Changing an antibody Fv against a DUF2442 protein, one residue at a time

A tyrosine, set in a loop among small and mostly nonpolar neighbours, was the most distinctive residue of the site discussed here. It belonged to the target, a DUF2442 domain-containing protein from Gammaproteobacteria, and the binder was an antibody Fv. Every structure and verdict below came from computed predictions, and no affinity was measured.

Target sequence: MKLKCFEHLEGYRFMLTFENGEIKQADLQELIGAYVAPDALSTARINPEWECLEFNDGMVDIEPKTLYRYATAAESRQAA

Starting Fv: VH: QVQLVQSGAEVRKPGASVTVSCKTSGYTFTDYAIVWVRQAPGQGLEWMGVILPKYDAPYFAQKFKGRVTLTRDTSTSTVFMELSSLRSDDTAIYYCARRSPSISEGSAPGAYDFWGQGTLVTVSS VL: DIVMTQSPLSLPVTPGEAASISCRSSQSVLWSPGKYVLDWYLQKPGQSPQLLIYLASNRDTGVPHRFSGSGSGTEFTLKISRVEAEDVGVYYCMQSNLRPTFGQGTKVEIK

Predicted complex (target, then binder):
Amino acid sequence: MKLKCFEHLEGYRFMLTFENGEIKQADLQELIGAYVAPDALSTARINPEWECLEFNDGMVDIEPKTLYRYATAAESRQAA
Amino acid sequence: QVQLVQSGAEVRKPGASVTVSCKTSGYTFTDYAIVWVRQAPGQGLEWMGVILPKYDAPYFAQKFKGRVTLTRDTSTSTVFMELSSLRSDDTAIYYCARRSPSISEGSAPGAYDFWGQGTLVTVSS
Amino acid sequence: DIVMTQSPLSLPVTPGEAASISCRSSQSVLWSPGKYVLDWYLQKPGQSPQLLIYLASNRDTGVPHRFSGSGSGTEFTLKISRVEAEDVGVYYCMQSNLRPTFGQGTKVEIK
């Protein structure tokens, strides 16, 4: 499941739009907080070849299926 | 007592794959990341990758992308490292280690506080 | 990747003498104000690595006070105030500010 686009909200929170049209808001702290320093969150971009979310010029990238699964689980916790 | 117990030594031919297991005990498996580090004979330590077991979320060193797969089985508190397309220079001792949690307030990444005993993988023709 | 360079690579010492190992990074390992993600590990002969120092200067539980870490920016030092026989082995620095990388190791041995 590829990432189509994103919006950085605040802190580690992101709005994620996937290629299937789903839009998910997720706090990425638990997924990337030990790999991406707070000051490096502004380096977020979509890798043009793999269409994955990456940070620090590609030093940290997230497999799209992992990101989708994480964001889906985060939605379920918030809805419950 | 925290323990990380790895599977036994392996011998493979070039081109094959190998899987090393790391069974954890003495702590809540999903609360800590598991890292993989290898050491070729007479050489230093080389970081390979890490998995967040709670999310089945792996991260890899660039050198190993496409060749390393990290998975976990939460029912047995075990992490698996598979290295494919083996070459002779993959001969090394492979270690798993637990990363201390640094989960609050934009905390810095944790250090590796507990290590497995190591697994020798020998790749020879 | 951030390259970590240790010196010296070999450090023969007389028991009771001080030892000093330096570690230099190719770029800053500053994670946040006051936090440098620079750790030190010791690998004794025939053993797995063990954590000594984390965040440049904090000793892990049970590490003797003769070990101390210091540094900032790109330059870090591990000091052993009085080397004991049990301190022999290979010392590694590691950064986790970006994708983790180790230094080459410093072999400390009794001469």

Numbering ran sequentially along each chain, with no antibody scheme applied. Binder residues are marked heavy or light. The starting Fv had no reliably modelled position on the target, and each mutant was built on, and compared with, the best design so far.

1. Heavy p.Tyr59Ser replaced a large aromatic residue in CDR-H2 with a small polar one. With the starting pose unresolved, the tyrosine had no assignable contacts. The mutant scored below the start and was dropped. Its pose was also uncertain, so contacts could not explain the difference.

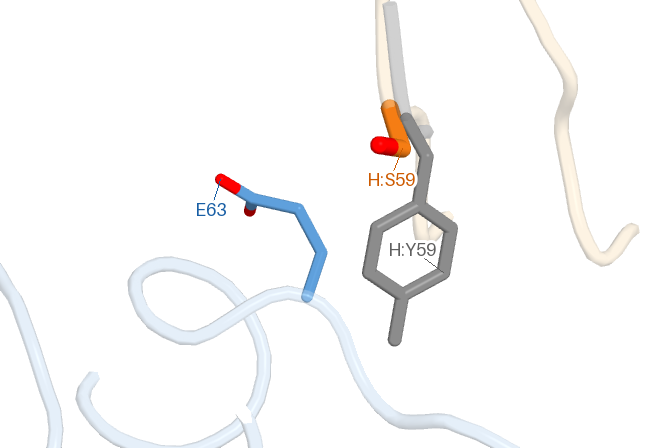
Heavy p.Tyr59Ser near target Glu63, with the models superposed and, as in all close-ups, the old side chain gray, the new one orange and target residues blue. Throughout, dashed lines are the polar contacts of just the one model drawn; the discussion ignores those that don't recur across predictions.

2. Light p.Arg99Leu exchanged a positive charge in CDR-L3, likewise without known partners, for a branched hydrocarbon. By the model, this mutant was less likely to bind, and the start was retained. Again there was no dependable pose from which to read a cause.

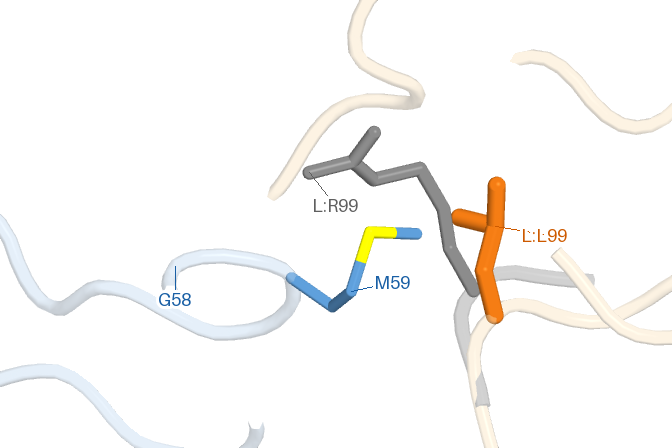
Light p.Arg99Leu beside target Gly58 and Met59.

3. Heavy p.Pro58Arg put a long, positive side chain into CDR-H2, in place of a proline whose contacts were undefined. The change was predicted to stabilize the complex, and the mutant became the best design so far. The Fv now took up a credible pose, with heavy Arg58 forming a salt bridge to target Glu63. That charge pair probably helped fix the orientation, although removing proline's constraint on the backbone may also have contributed.

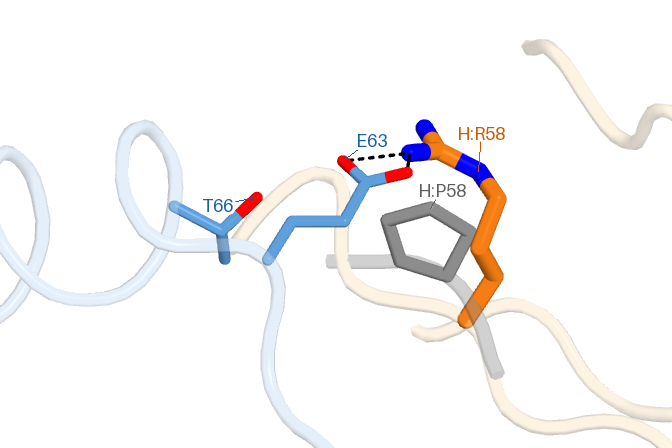
Heavy p.Pro58Arg with target Glu63 and Thr66.

4. Light p.Trp31Gln altered a CDR-L1 tryptophan that lay along the target loop from Gly33 to Pro38, including Tyr35. This was expected to reduce affinity sharply, and it was discarded. The model could no longer place the Fv with confidence. A broad indole ring can cover a run of small, nonpolar residues, which a narrow, polar glutamine presumably could not do.

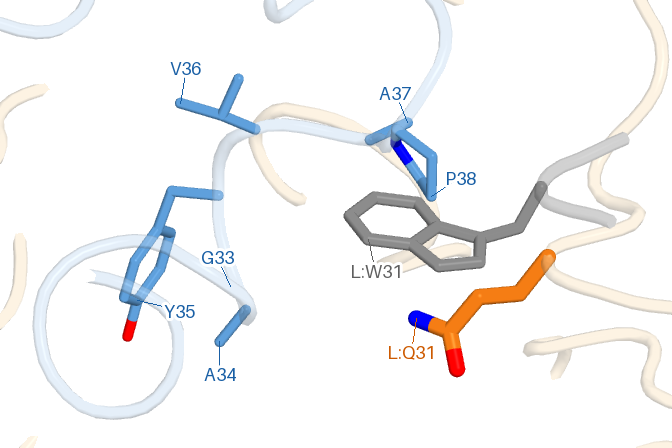
Light p.Trp31Gln along the target loop from Gly33 to Pro38.

5. Heavy p.Leu52His changed a CDR-H2 leucine that rested against target Leu31. The mutant scored far below the best design so far and was set aside. No clear pose survived. Two leucines make a simple hydrophobic contact, and histidine, being flat and polar, was probably a poor match in both shape and chemistry.

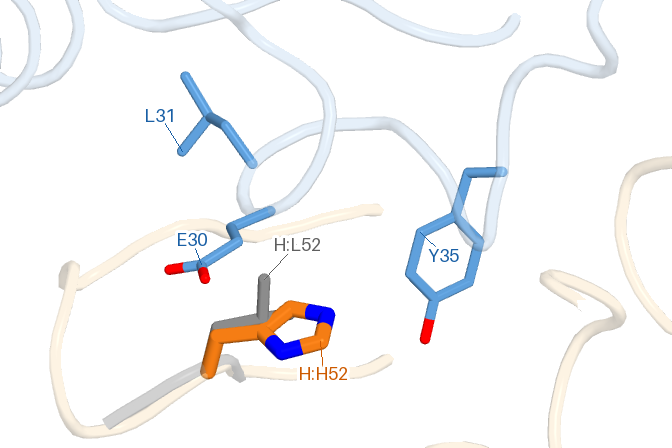
Heavy p.Leu52His in superposed models, with target Glu30, Leu31 and Tyr35.

6. Heavy p.Ala57Leu enlarged a CDR-H2 residue that only grazed target Leu31 and Thr66. It was predicted to destabilize the complex severely, so alanine stayed. The pose became unreliable here too. The likely explanation was crowding: a faint contact need not mean there is room for three more carbons.

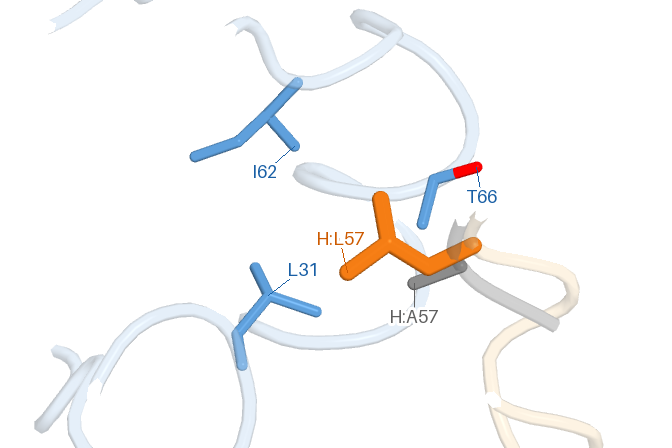
Heavy p.Ala57Leu among target Leu31, Ile62 and Thr66.

7. Heavy p.Tyr59Phe removed just the hydroxyl from a tyrosine that, in the established pose, hydrogen-bonded to the backbone of target Leu31 and leaned on target Tyr35 and Val60. The model judged the mutant less likely to bind, and it was not kept. Phenylalanine still met Tyr35, but the hydrogen bond and the Val60 contact were gone. The hydroxyl apparently both anchored and positioned the ring. Since serine had also done worse here, in the starting design, ring and hydroxyl seemed to be needed together.

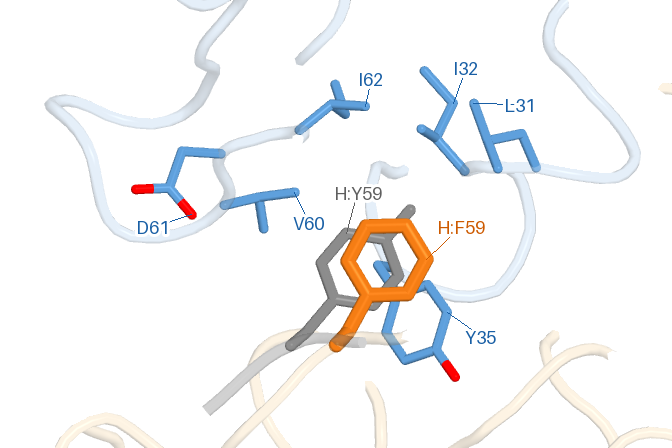
Heavy p.Tyr59Phe with nearby target residues, including Leu31, Tyr35 and Val60.

8. Heavy p.Ser107Gly stripped the side chain from a CDR-H3 residue that brushed target Gln29 and Gly33. The prediction was essentially unchanged, and serine was left in place. Glycine made the same faint contacts, suggesting that the serine side chain contributed little.

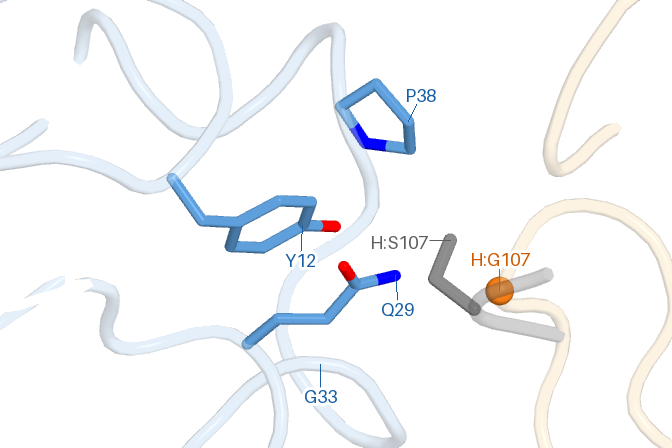
Heavy p.Ser107Gly near target Tyr12, Gln29, Gly33 and Pro38.

9. Heavy p.Gly106Pro swapped the most flexible residue for the most constrained, at a point where CDR-H3 just reached target Gln29. This was expected to enhance affinity greatly, and the mutant took over as the best design so far. The proline settled against target Gln29, Glu30 and Gly33. Elsewhere, heavy Leu52 gained a contact with target Tyr35, while heavy Pro109 lost one with target Ala34. The ring probably supplied packing surface while also holding the loop in a suitable shape.

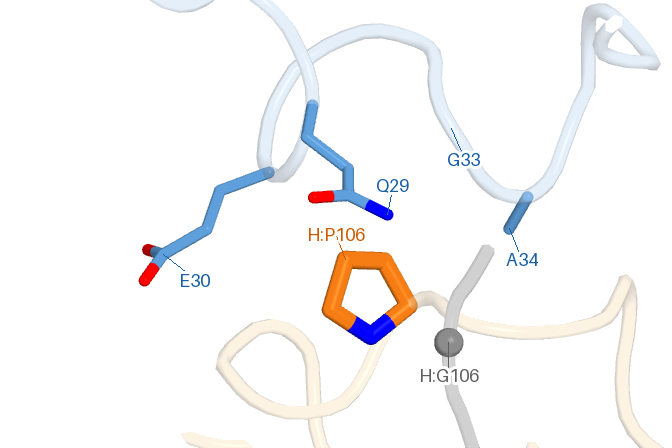
Heavy p.Gly106Pro in superposed models, with target Gln29, Glu30, Gly33 and Ala34.

10. Heavy p.Pro106Ala replaced that proline, with its contacts to target Gln29, Glu30 and Gly33, by a residue bearing only a methyl group. The mutant scored below its parent, so proline remained. Alanine kept only a weak touch on Gln29, and heavy Leu52 lost its contact with target Tyr35. This resembled the glycine version and suggested that the ring itself mattered, through its bulk, its rigidity or both.

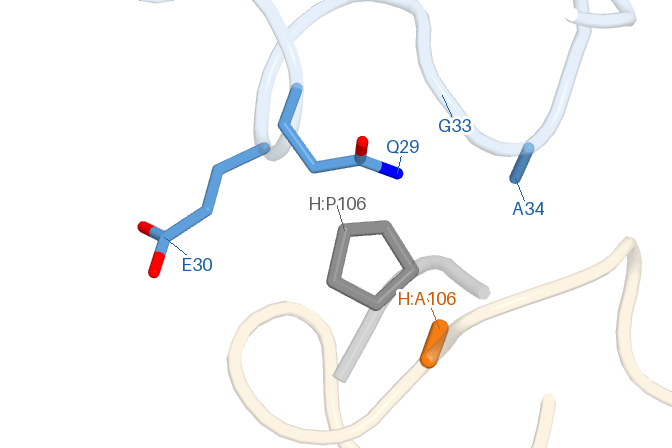
Heavy p.Pro106Ala facing target Gln29, Glu30, Gly33 and Ala34.

11. Heavy p.Ile103Tyr introduced an aromatic ring where a CDR-H3 isoleucine sat against target Glu30. The change was predicted to destabilize the complex and was rejected. Despite its size, tyrosine hardly reached Glu30, and heavy Pro106 came away from target Gln29 and Gly33. The larger residue may have shifted the loop, giving up existing contacts without making new ones.

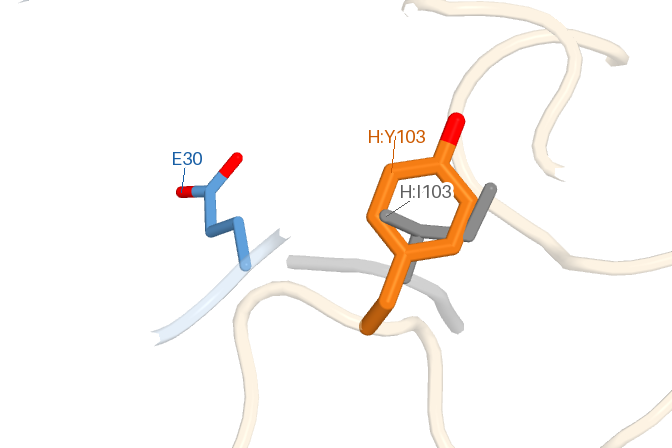
Heavy p.Ile103Tyr next to target Glu30.

12. Light p.Trp31Arg placed a long, charged side chain at the tryptophan that now covered target Ala34 through Pro38. By the model, the mutant was much less likely to bind, and tryptophan was retained. As with glutamine, the pose was no longer trustworthy. Arginine is large and has a flat end, but this loop offered no acidic side chain to pair with it. Both results pointed to a need for broad, hydrophobic coverage.

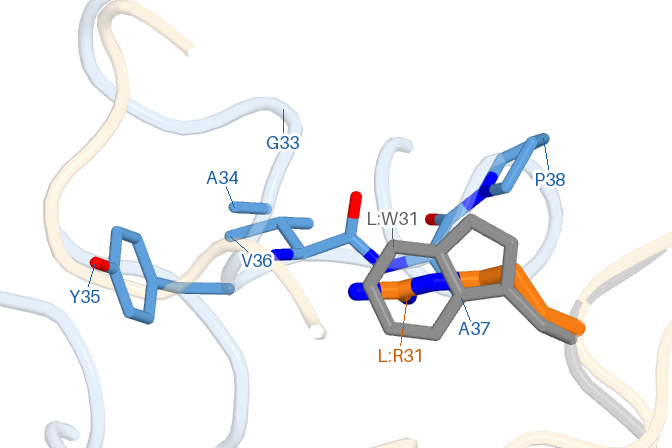
Light p.Trp31Arg in superposed models, beside target Gly33 through Pro38.

13. Heavy p.Ser104Pro added another proline to CDR-H3, replacing a serine in marginal contact with target Glu30. A large reduction in affinity was expected, and the change was not carried forward. The new proline made no consistent contact with the target. Light Trp31 picked up target Gly33, but heavy Pro106 lost that residue and heavy Leu52 lost target Tyr35. Proline probably imposed an unsuitable backbone shape here, just two positions from where it had helped.

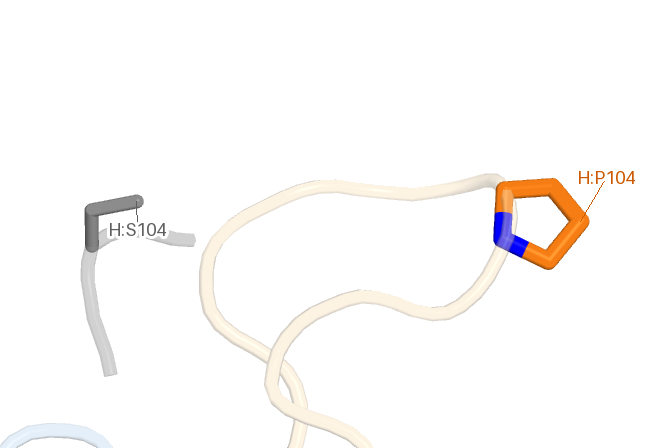
Heavy p.Ser104Pro in superposed models, with no target residue close enough to draw.

14. Light p.Arg99Met substituted a flexible, uncharged side chain for an arginine that only skimmed target Met59. The mutant scored about level with the best design so far, and arginine stayed. Methionine had no lasting contact with the target, so the position seemed peripheral in this pose. That left the poorer result for leucine, obtained before any pose was established, unexplained.

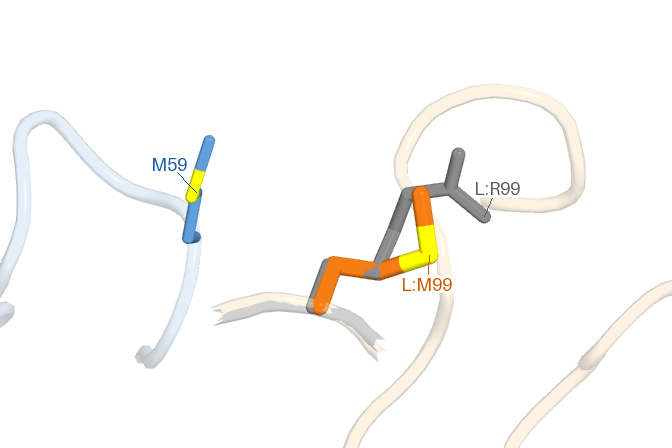
Light p.Arg99Met near target Met59.

15. Heavy p.Asp56Thr removed a negative charge from CDR-H2, at a residue lightly touching target Thr66 and Arg69. It was predicted to destabilize the complex strongly and was discarded. Threonine kept both slight contacts, yet heavy Lys65 lost its hydrogen bond to the backbone of target Gly58, and heavy Pro106 lost target Gly33. The local contacts did not account for so large an effect. Aspartate may have supported the CDR-H2 turn or been attracted to Arg69 at a distance.

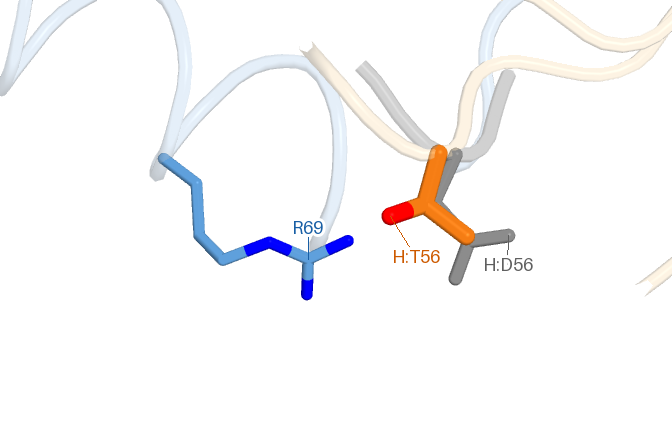
Heavy p.Asp56Thr beside target Arg69.

16. Heavy p.Arg99Glu reversed the charge at the base of CDR-H3, where arginine made only glancing contact with target Ala34 and Tyr35. The change was expected to enhance affinity, and it was kept. Glutamate both packed against Tyr35 and hydrogen-bonded to it, while the backbone of heavy Pro106 gained a hydrogen bond to target Gln29. A carboxylate is a good acceptor for a tyrosine hydroxyl, and the shorter side chain may also have let the loop sit closer.

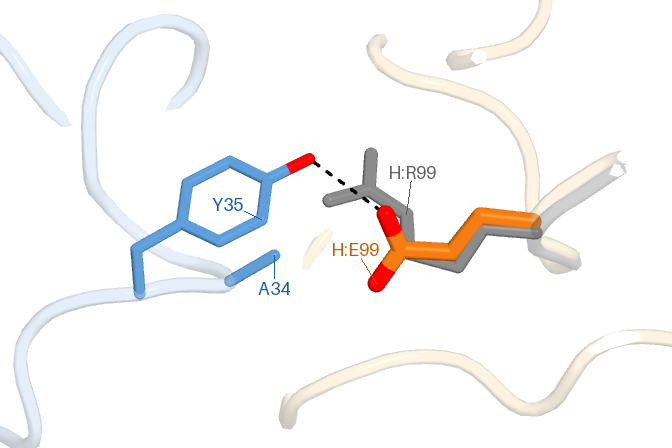
Heavy p.Arg99Glu with target Ala34 and Tyr35.

The best design overall was therefore heavy p.Pro58Arg/p.Arg99Glu/p.Gly106Pro, with the light chain unchanged. It scored far above the start, and its interface was modelled with confidence.

Final Fv: VH: QVQLVQSGAEVRKPGASVTVSCKTSGYTFTDYAIVWVRQAPGQGLEWMGVILPKYDARYFAQKFKGRVTLTRDTSTSTVFMELSSLRSDDTAIYYCARESPSISEPSAPGAYDFWGQGTLVTVSS VL: DIVMTQSPLSLPVTPGEAASISCRSSQSVLWSPGKYVLDWYLQKPGQSPQLLIYLASNRDTGVPHRFSGSGSGTEFTLKISRVEAEDVGVYYCMQSNLRPTFGQGTKVEIK

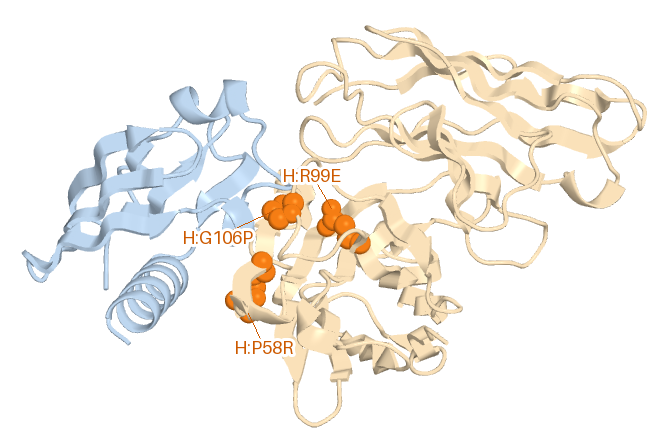
The whole final complex, with the target pale blue, the binder pale orange and the side chains that differ from the start as orange spheres.

The predictions favored a binder that surrounded target Tyr35 and covered its loop. That meant a broad aromatic at light Trp31, nonpolar packing from heavy Val50 and Leu52, and a hydrogen-bond acceptor at heavy Glu99. Heavy Tyr59 did best with both its ring and its hydroxyl, which reached the backbone of target Leu31. In CDR-H3, the model preferred proline at heavy 106, against target Gln29 and Gly33, and isoleucine at heavy 103, against target Glu30.

Around this core, the modelled interface met the target's acidic residues with positive side chains: heavy Arg58 with Glu63, heavy Lys54 with Glu30 and heavy Lys65 with Asp61. Heavy Tyr55 added a hydrogen bond to target Glu30 and packed against target Leu31 and Tyr70, while light Leu98 rested on target Met59. Of these five binder positions, only heavy 58 was varied, so the others were supported by their contacts alone.

The predictions argued against polar or charged replacements at light 31 and heavy 52, extra bulk at heavy 57 and 103, proline at heavy 104, and exchanging heavy Asp56 for threonine. Glycine at heavy 107 and methionine at light 99 were tolerated, but faint contact was no guarantee that a position was free to change.